# A nanobody against ribosomal protein bS20

The surface this nanobody covers is helical, with leucine, isoleucine and cysteine side chains set among polar and charged ones. It belongs to bS20, a protein of the bacterial small ribosomal subunit. Every structure and outcome here reflects a computed view of the interface, and none is a laboratory measurement.

Target sequence: MANHKSALKRMRQSEKRRLRNRQVVSHMRSSIKKFQLAAEEGTSPETLLESLQRVSVIIDKAASKGVIHRNNASRKISRLTRMCNRVGKTEVAQA

Starting nanobody: EVQLVESGGRLVRTGGSLRLSCAASVFTFSRLAMGWFRQAPGKEREVVAAIGRNGSSTWHADFVKGRFTISRDNAKNTVYLQMNSLKPEDTAVYYCAAGVRSASYFEEFYVYWGQGTQVTVSS

Co-folded model of the target and the binder:
């Protein structure tokens, strides 16, 4: 009835996909943490902006690969963007 | 530090044209998307146009239907908004901002807002 080789192939492909997804999540989480630490340490606004742009690309690629939902990606990027804006407002005193 | 400074806003007659400029002091200007927003008195700020980091993609809100054109000059760290066929409804303070996400048209993905430049369109 069912092809034994066909079932084994699907299992191997599924496991490869799971491993790749795990690596994507790990990279994304590490990148987010690096940005957050830079923001907390008072990194220059130019450097922080570059870090934010880079992290945003990593998050969106994870969503494109189906590793996270697109709404999750938007929420993460929005939160990090607010953090970046808060740091910038502290440097720019009220005029 | 990082600054975005809008300029070029003034009083113009209905049907007139105006070009806004946004000068950026960011070393990474060519790696950022840019957007133009506007806020009329008593209204919420709304996106007008956005442009990708190398100018390869642009987006314009439906309410400006081919009347406004966003462009950029990365050599001058400047983004522009060419506004033609102006209407009284276009009266607003116009802001530019740096976008951290390609193709995003939502205000929540933009940083480093300037003070804005006033555009007034008279009947």
């Amino acid at each position: 009835m069912a092809n034994h080789k066909s079932a084994l192939k699907r299992m191997r492909q599924s496991e490869k996909r799971r491993l790749r997804n795990r690596q994507v999540v790990s990279h994304m989480r590490s990148s987010i943490k690096k940005f957050q630490l830079a923001a907390e340490e008072g990194t220059s606004p130019e450097t922080l902006l570059e870090s934010l742009q880079r992290v945003s690309v990593i998050i969106d690629k994870a969503a494109s690969k189906g590793v996270i939902h697109r709404n999750n990606a938007s929420r993460k990027i929005s939160r990090l963007t607010r953090m970046c804006n808060r740091v910038g407002k502290t440097e720019v005193a009220q005029a | 530090e990082v600054q975005l400074v809008e300029s070029g806003g003034r009083l113009v007659r209905t049907g007139g044209s105006l070009r806004l400029s946004c000068a950026a002091s960011v070393f990474t200007f060519s790696r950022l998307a840019m957007g133009w927003f506007r806020q009329a008195p008593g209204k919420e700020r709304e996106v007008v146009a956005a442009i990708g980091r190398n100018g390869s993609s642009t987006w314009h809100a439906d309410f400006v239907k081919g009347r406004f054109t966003i462009s950029r000059d990365n050599a001058k760290n400047t983004v522009y908004l060419q506004m033609n066929s102006l209407k009284p409804e276009d009266t607003a303070v116009y802001y530019c901002a740096a976008g951290v996400r390609s193709a995003s048209y939502f205000e929540e993905f933009y940083v480093y807002w300037g003070q804005g430049t006033q555009v007034t369109v008279s009947s």

Residues are numbered sequentially along each chain, not by an antibody scheme. Each candidate makes one swap in the parent sequence, meaning the best design so far.

## L32N

Binder Leu32, in the CDR1 loop, rests against target Leu49 and Gln53. What happens to affinity when it becomes asparagine?

Predicted affinity falls sharply, and no reliable binding position emerges. A polar amide may be a poor partner for target Leu49 when the rest of the interface gives it little support, an inference limited to this parent sequence.

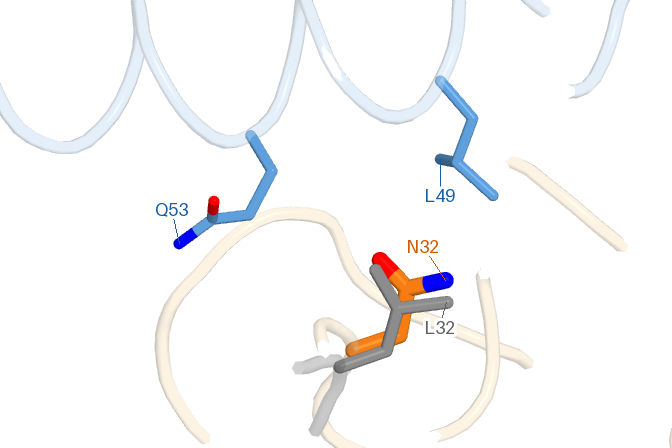
L32N laid onto the parent's pose, with the old side chain gray, the new one orange, and target Leu49 and Gln53 blue. In every panel, a dashed line is a polar contact in that particular model; a bond that most other predictions lack is treated as absent in the text.

## V100Q

In the CDR3 loop, binder Val100 makes a hydrophobic contact with target Leu52. Is glutamine here beneficial, detrimental or neutral?

It is predicted to be strongly detrimental, and the nanobody can no longer be placed with confidence. Glutamine is longer and more polar than valine, so it probably fits badly against the target leucine.

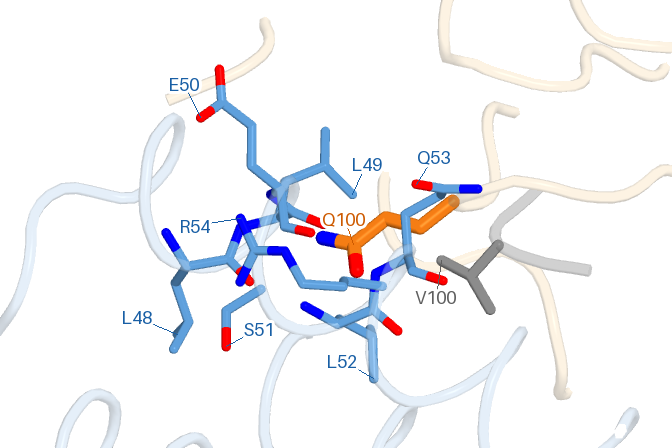
V100Q overlaid on the parent's pose, near target Leu49, Leu52 and Gln53.

## R101H

Binder Arg101, in CDR3, forms a salt bridge with target Asp60, hydrogen-bonds to Ser74 and lies against Ile77. Would histidine make a stronger or weaker binder?

Much weaker, by prediction, with no dependable arrangement of the two proteins. Histidine is shorter and mostly uncharged, so it likely cannot replace arginine's pairing with target Asp60.

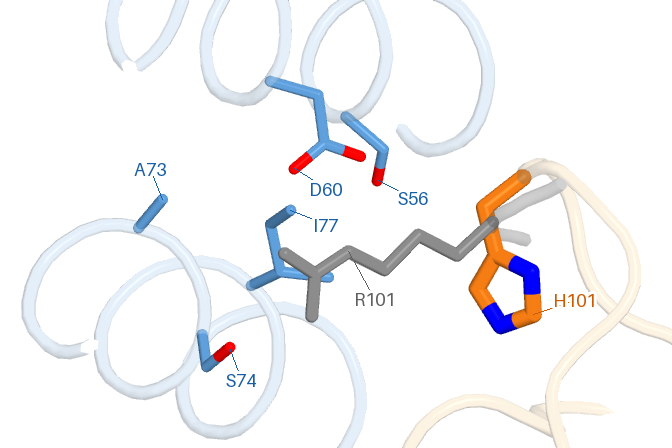
R101H on the parent's pose, with target Asp60, Ser74 and Ile77.

## E108D

Binder Glu108, also in CDR3, touches target Ser78. What happens to affinity when aspartate takes its place?

Computed affinity drops steeply, and the binding position becomes uncertain. Aspartate keeps the charge but is one carbon shorter, which suggests that reach or loop shape matters here.

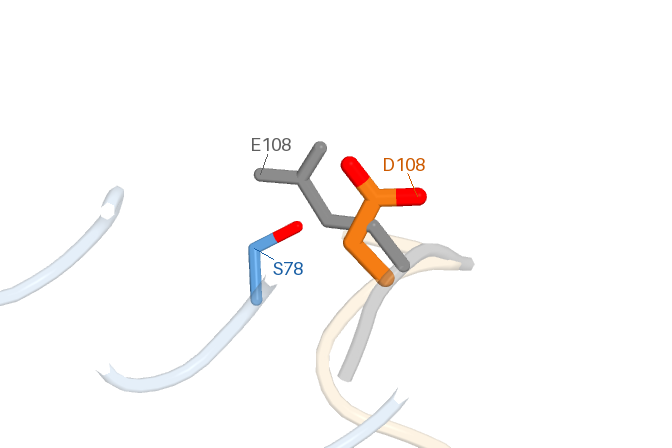
E108D on the parent's pose, beside target Ser78.

## Y110K

The backbone of binder Tyr110, in CDR3, hydrogen-bonds to target Asn85. Would you call a swap to lysine beneficial, detrimental or neutral?

The prediction is heavily detrimental, with no trustworthy complex. Lysine has the same backbone groups, so that bond does not explain the loss. The aromatic ring may help hold the loop in shape.

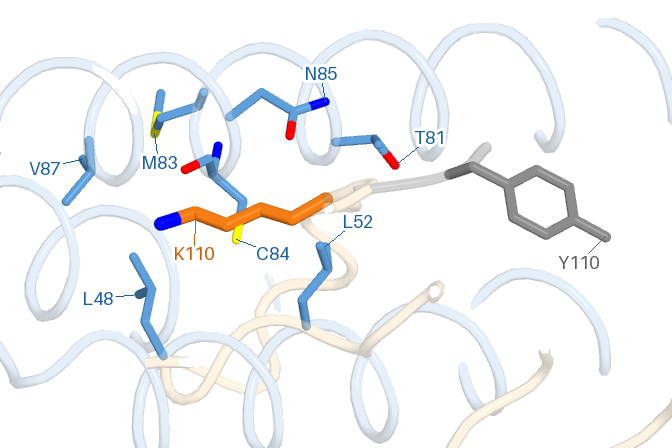
Y110K overlaid on the parent's pose, near target Thr81, Cys84 and Asn85.

## T28P

Binder Thr28, in CDR1, sits against target Glu50. With proline there, is the binder stronger or weaker?

It is expected to be far weaker, and its placement on the target is unresolved. Proline restricts the backbone and removes both an amide hydrogen and threonine's hydroxyl, which could distort CDR1. The starting design is still the parent sequence.

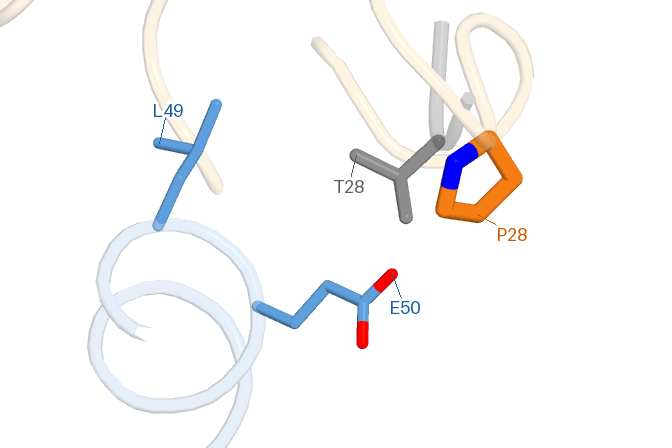
T28P on the parent's pose, with target Leu49 and Glu50.

## A103Q

Binder Ala103, in CDR3, has no lasting contact with the target. How does affinity respond when glutamine is introduced?

Predicted affinity rises, and A103Q joins the parent sequence. Gln103 makes no consistent contact either, but the backbone of binder Arg31 gains a hydrogen bond to target Gln53. The benefit therefore looks indirect, perhaps arising from how the loops settle.

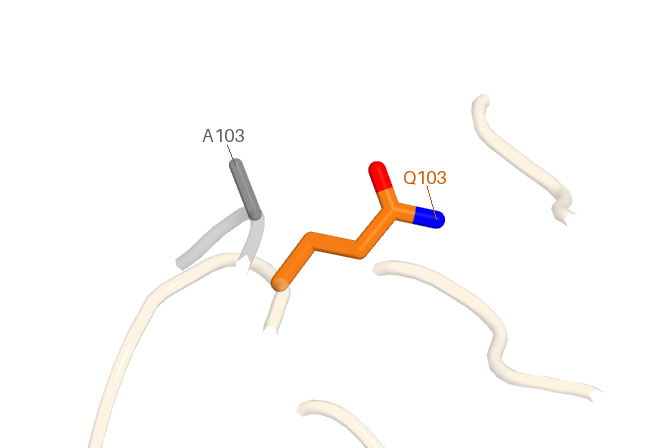
A103Q, with no target residue close enough to draw.

## V100L

Binder Val100 leans on target Leu52, and leucine would keep this CDR3 position hydrophobic while adding a carbon. Is that beneficial, detrimental or neutral?

It is computed to be severely detrimental, leaving no convincing bound structure. Since glutamine and leucine both fare badly, polarity cannot be the whole explanation. The site probably suits valine's compact shape, which branches right next to the backbone.

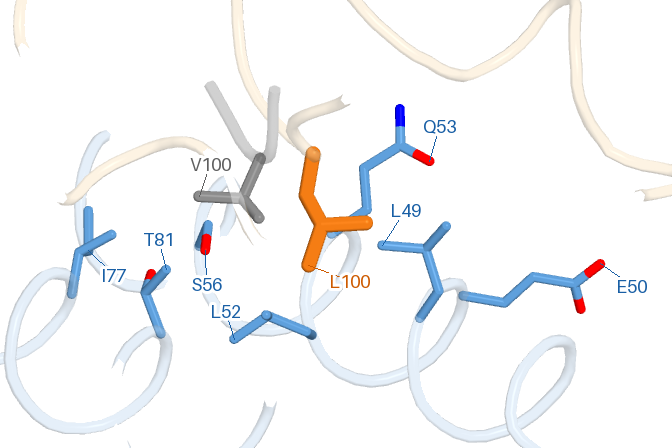
V100L on the parent's pose, among target Leu52, Ser56, Ile77 and Thr81.

## L32N

With Gln103 in the binder, Leu32 of CDR1 contacts target Leu49 alone. Would asparagine give a stronger or weaker binder?

Stronger, according to the prediction, so L32N is carried forward. Asn32 still lies against target Leu49, a contact that does not itself explain the gain. Only A103Q separates this candidate from the earlier L32N, so a swap in one loop can reverse the predicted effect of a swap in another.

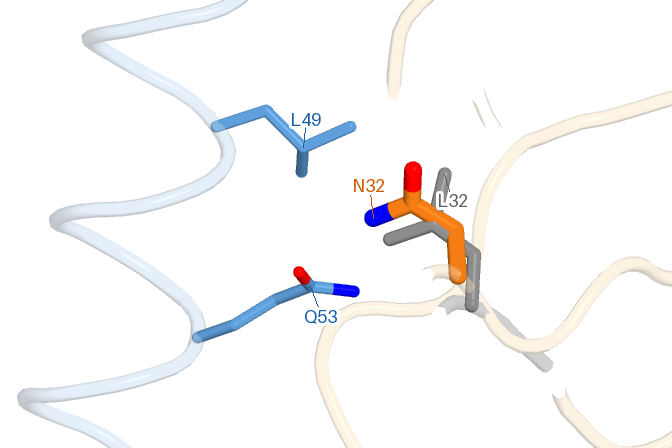
L32N beside target Leu49 and Gln53.

## E108D

In the parent sequence carrying L32N+A103Q, binder Glu108 still meets target Ser78. What does shortening it to aspartate do to affinity?

Modelled affinity falls a long way, again without a well-defined binding position. The two retained swaps apparently do not make up for whatever glutamate's extra length provides.

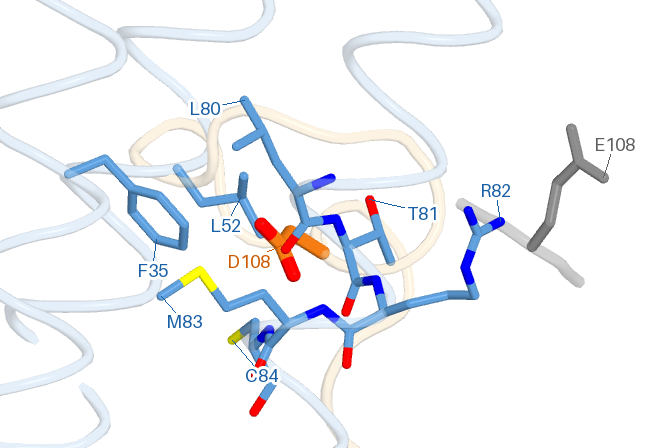
E108D overlaid on the parent's pose, near target Leu80, Thr81 and Arg82.

## A33Q

Binder Ala33, in CDR1, makes no persistent target contact. Is the larger, polar glutamine beneficial, detrimental or neutral?

It is predicted to be beneficial, and A33Q enters the parent sequence. Gln33 has no regular partner on the target, but binder Val100 gains contact with target Thr81, while binder Phe27 loses contact with target Leu49. Glutamine may act by shifting the loops against the helices.

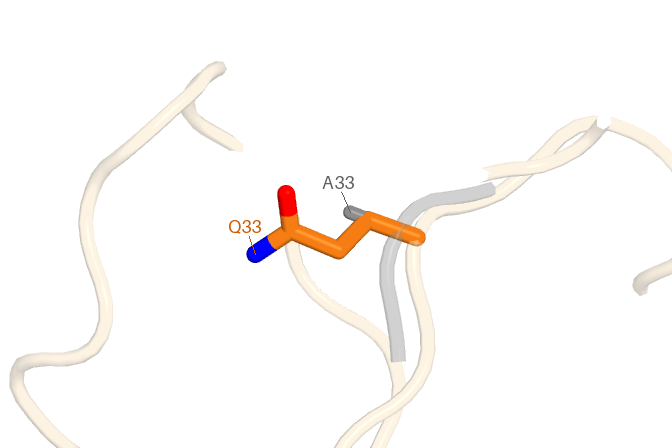
A33Q, with no target residue near enough to show.

## V111A

Binder Val111, in CDR3, nestles against target Cys84 and Asn85. If it is trimmed to alanine, is the result stronger or weaker?

Predicted binding is much weaker. Ala111 still touches target Cys84 and makes a backbone hydrogen bond to Asn85, but binder Tyr110 and Tyr112 both lose their backbone bonds to that asparagine.

Elsewhere, binder Phe27 and Val100 gain contact with target Leu49, and the backbone of binder Arg31 bonds to target Gln53, yet these gains do not compensate. Valine's bulk probably keeps its neighbors aligned with target Asn85.

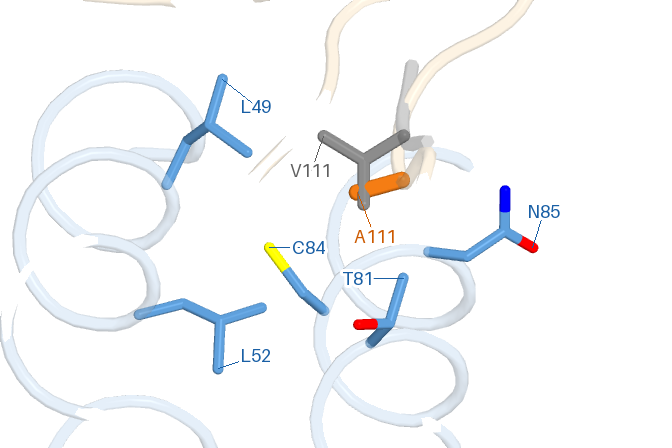
V111A with target Thr81, Cys84 and Asn85.

## N32T

Binder Asn32 now both touches target Leu49 and hydrogen-bonds to Gln53. What happens to affinity with threonine in this CDR1 position?

Predicted affinity holds about steady, and the parent sequence keeps asparagine. Thr32 retains the Leu49 contact without the hydrogen bond, and binder Phe27 also reaches target Leu49. Either the bond contributes little or the added packing offsets its loss.

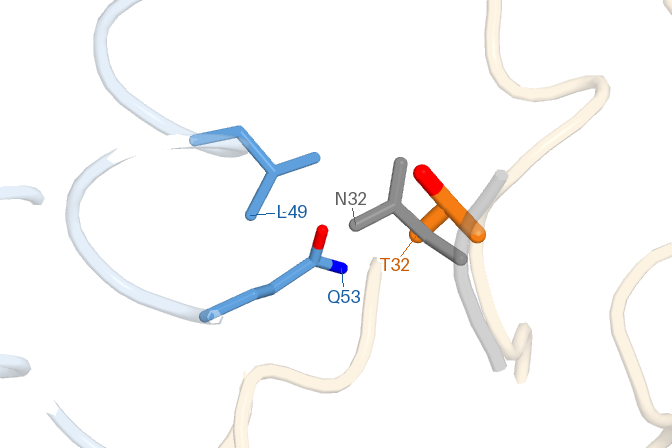
N32T beside target Leu49 and Gln53.

## R31Y

Binder Arg31, in CDR1, only grazes target Glu50 and Gln53. Is trading its charge for tyrosine's ring beneficial, detrimental or neutral?

The computed effect is roughly neutral, so arginine stays. Tyr31 just brushes target Gln53, and in the binder's framework Gln3 replaces Val2 against target Pro45. Neither side chain at position 31 engages the target much, which may explain the tolerance.

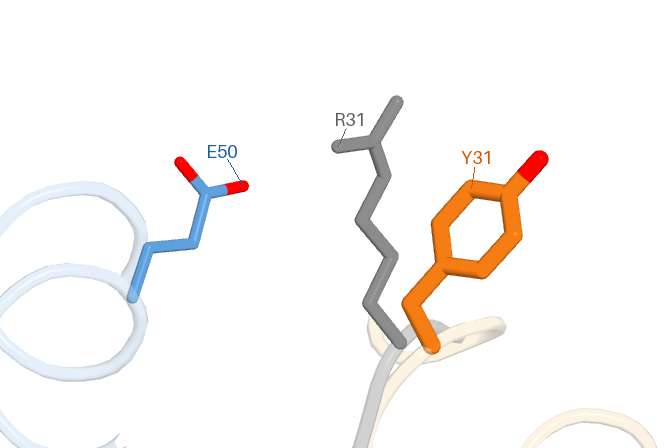
R31Y near target Glu50.

## V111T

Threonine resembles binder Val111 in shape but would bring a hydroxyl to its contact with target Cys84 and Asn85. Would the binder be stronger or weaker?

Far weaker is the prediction, and no clear docking position remains. Together with V111A, this suggests that the position needs both valine's bulk and its nonpolar surface.

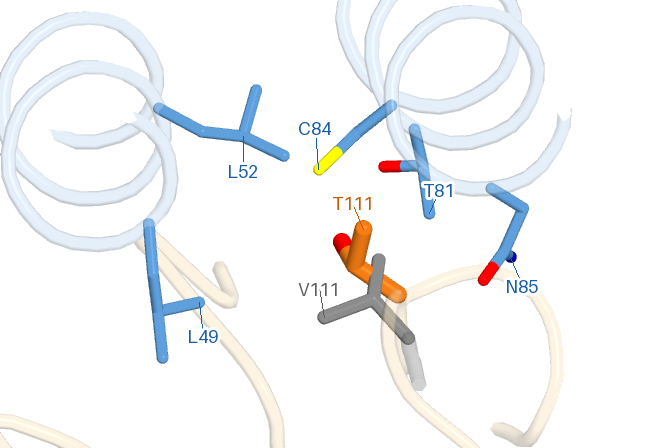
V111T on the parent's pose, with target Thr81, Cys84 and Asn85.

## Y110N

Binder Tyr110 still holds target Asn85 through its backbone. What becomes of affinity when a small, polar asparagine replaces it?

Expected affinity falls heavily, and the complex cannot be modelled with confidence. As with lysine, the backbone bond offers no explanation. Both swaps remove the ring, which supports a possible structural role for it in CDR3.

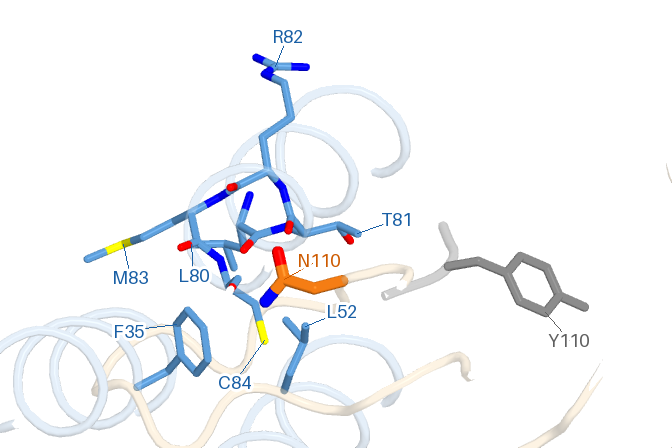
Y110N overlaid on the parent's pose, near target Leu52, Thr81 and Cys84.

## E108D

With Gln33 also in the parent sequence, binder Glu108 only skims target Ser78 and Thr81. Is aspartate beneficial, detrimental or neutral in this setting?

It is predicted to be strongly detrimental, so glutamate stays. Asp108 skims the same two residues, and the contacts leave the loss unexplained. The same result in three parent sequences suggests that glutamate's length matters to the loop itself.

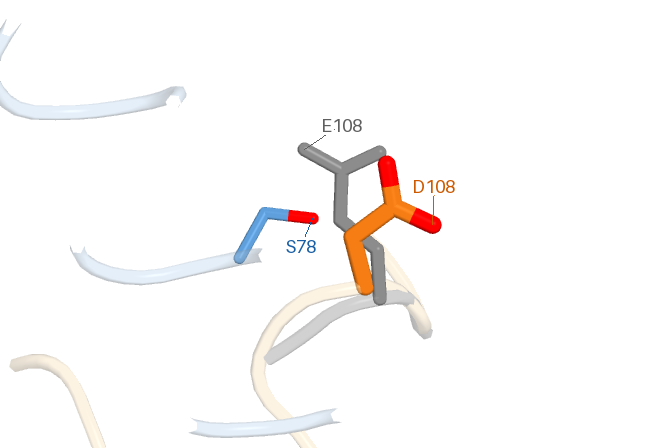
E108D beside target Ser78.

## The resulting design and its interface

The best design carries L32N+A33Q+A103Q. It ranks far above the start in predicted binding, and its interface is modelled with confidence.

Final nanobody: EVQLVESGGRLVRTGGSLRLSCAASVFTFSRNQMGWFRQAPGKEREVVAAIGRNGSSTWHADFVKGRFTISRDNAKNTVYLQMNSLKPEDTAVYYCAAGVRSQSYFEEFYVYWGQGTQVTVSS

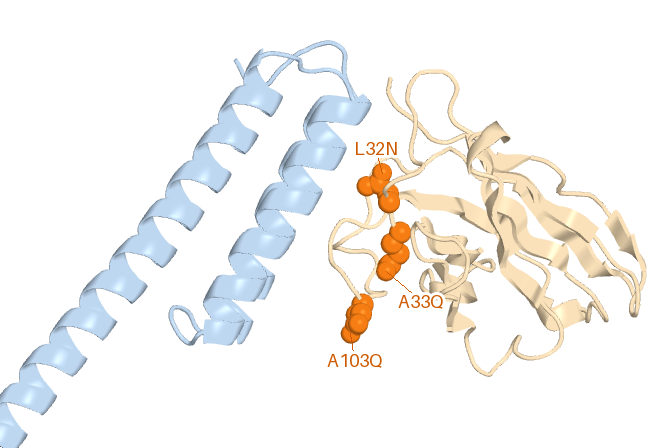
The whole complex, with the target pale blue, the binder pale orange and the side chains of L32N+A33Q+A103Q as orange spheres.

The predictions favor an interface carried mainly by CDR3. Position 100 suits a compact valine, which meets target Leu52 and Thr81 and bonds through its backbone to Ser56. Position 101 suits a long, positive arginine that reaches target Asp60, Ser74 and Ile77. A nonpolar valine at 111 covers target Cys84 and Asn85, flanked by binder Tyr110 and Tyr112, whose backbones bond to that asparagine.

Other contacts are present but untested by swaps. Binder Phe109 lies on target Ser74, Ile77 and Ser78, and binder Tyr112 on target Pro45, Leu49 and Cys84. Binder Val2 and Phe27 gather around target Pro45, and binder Ala98 touches target Leu49.

Around this core, the predictions favor glutamine at binder positions 33 and 103, although neither steadily touches the target. With those in place, position 32 accepts asparagine or threonine, and position 31 arginine or tyrosine. They disfavor proline at 28, longer side chains at 100, histidine at 101, aspartate at 108, loss of the ring at 110, and a smaller or more polar residue at 111.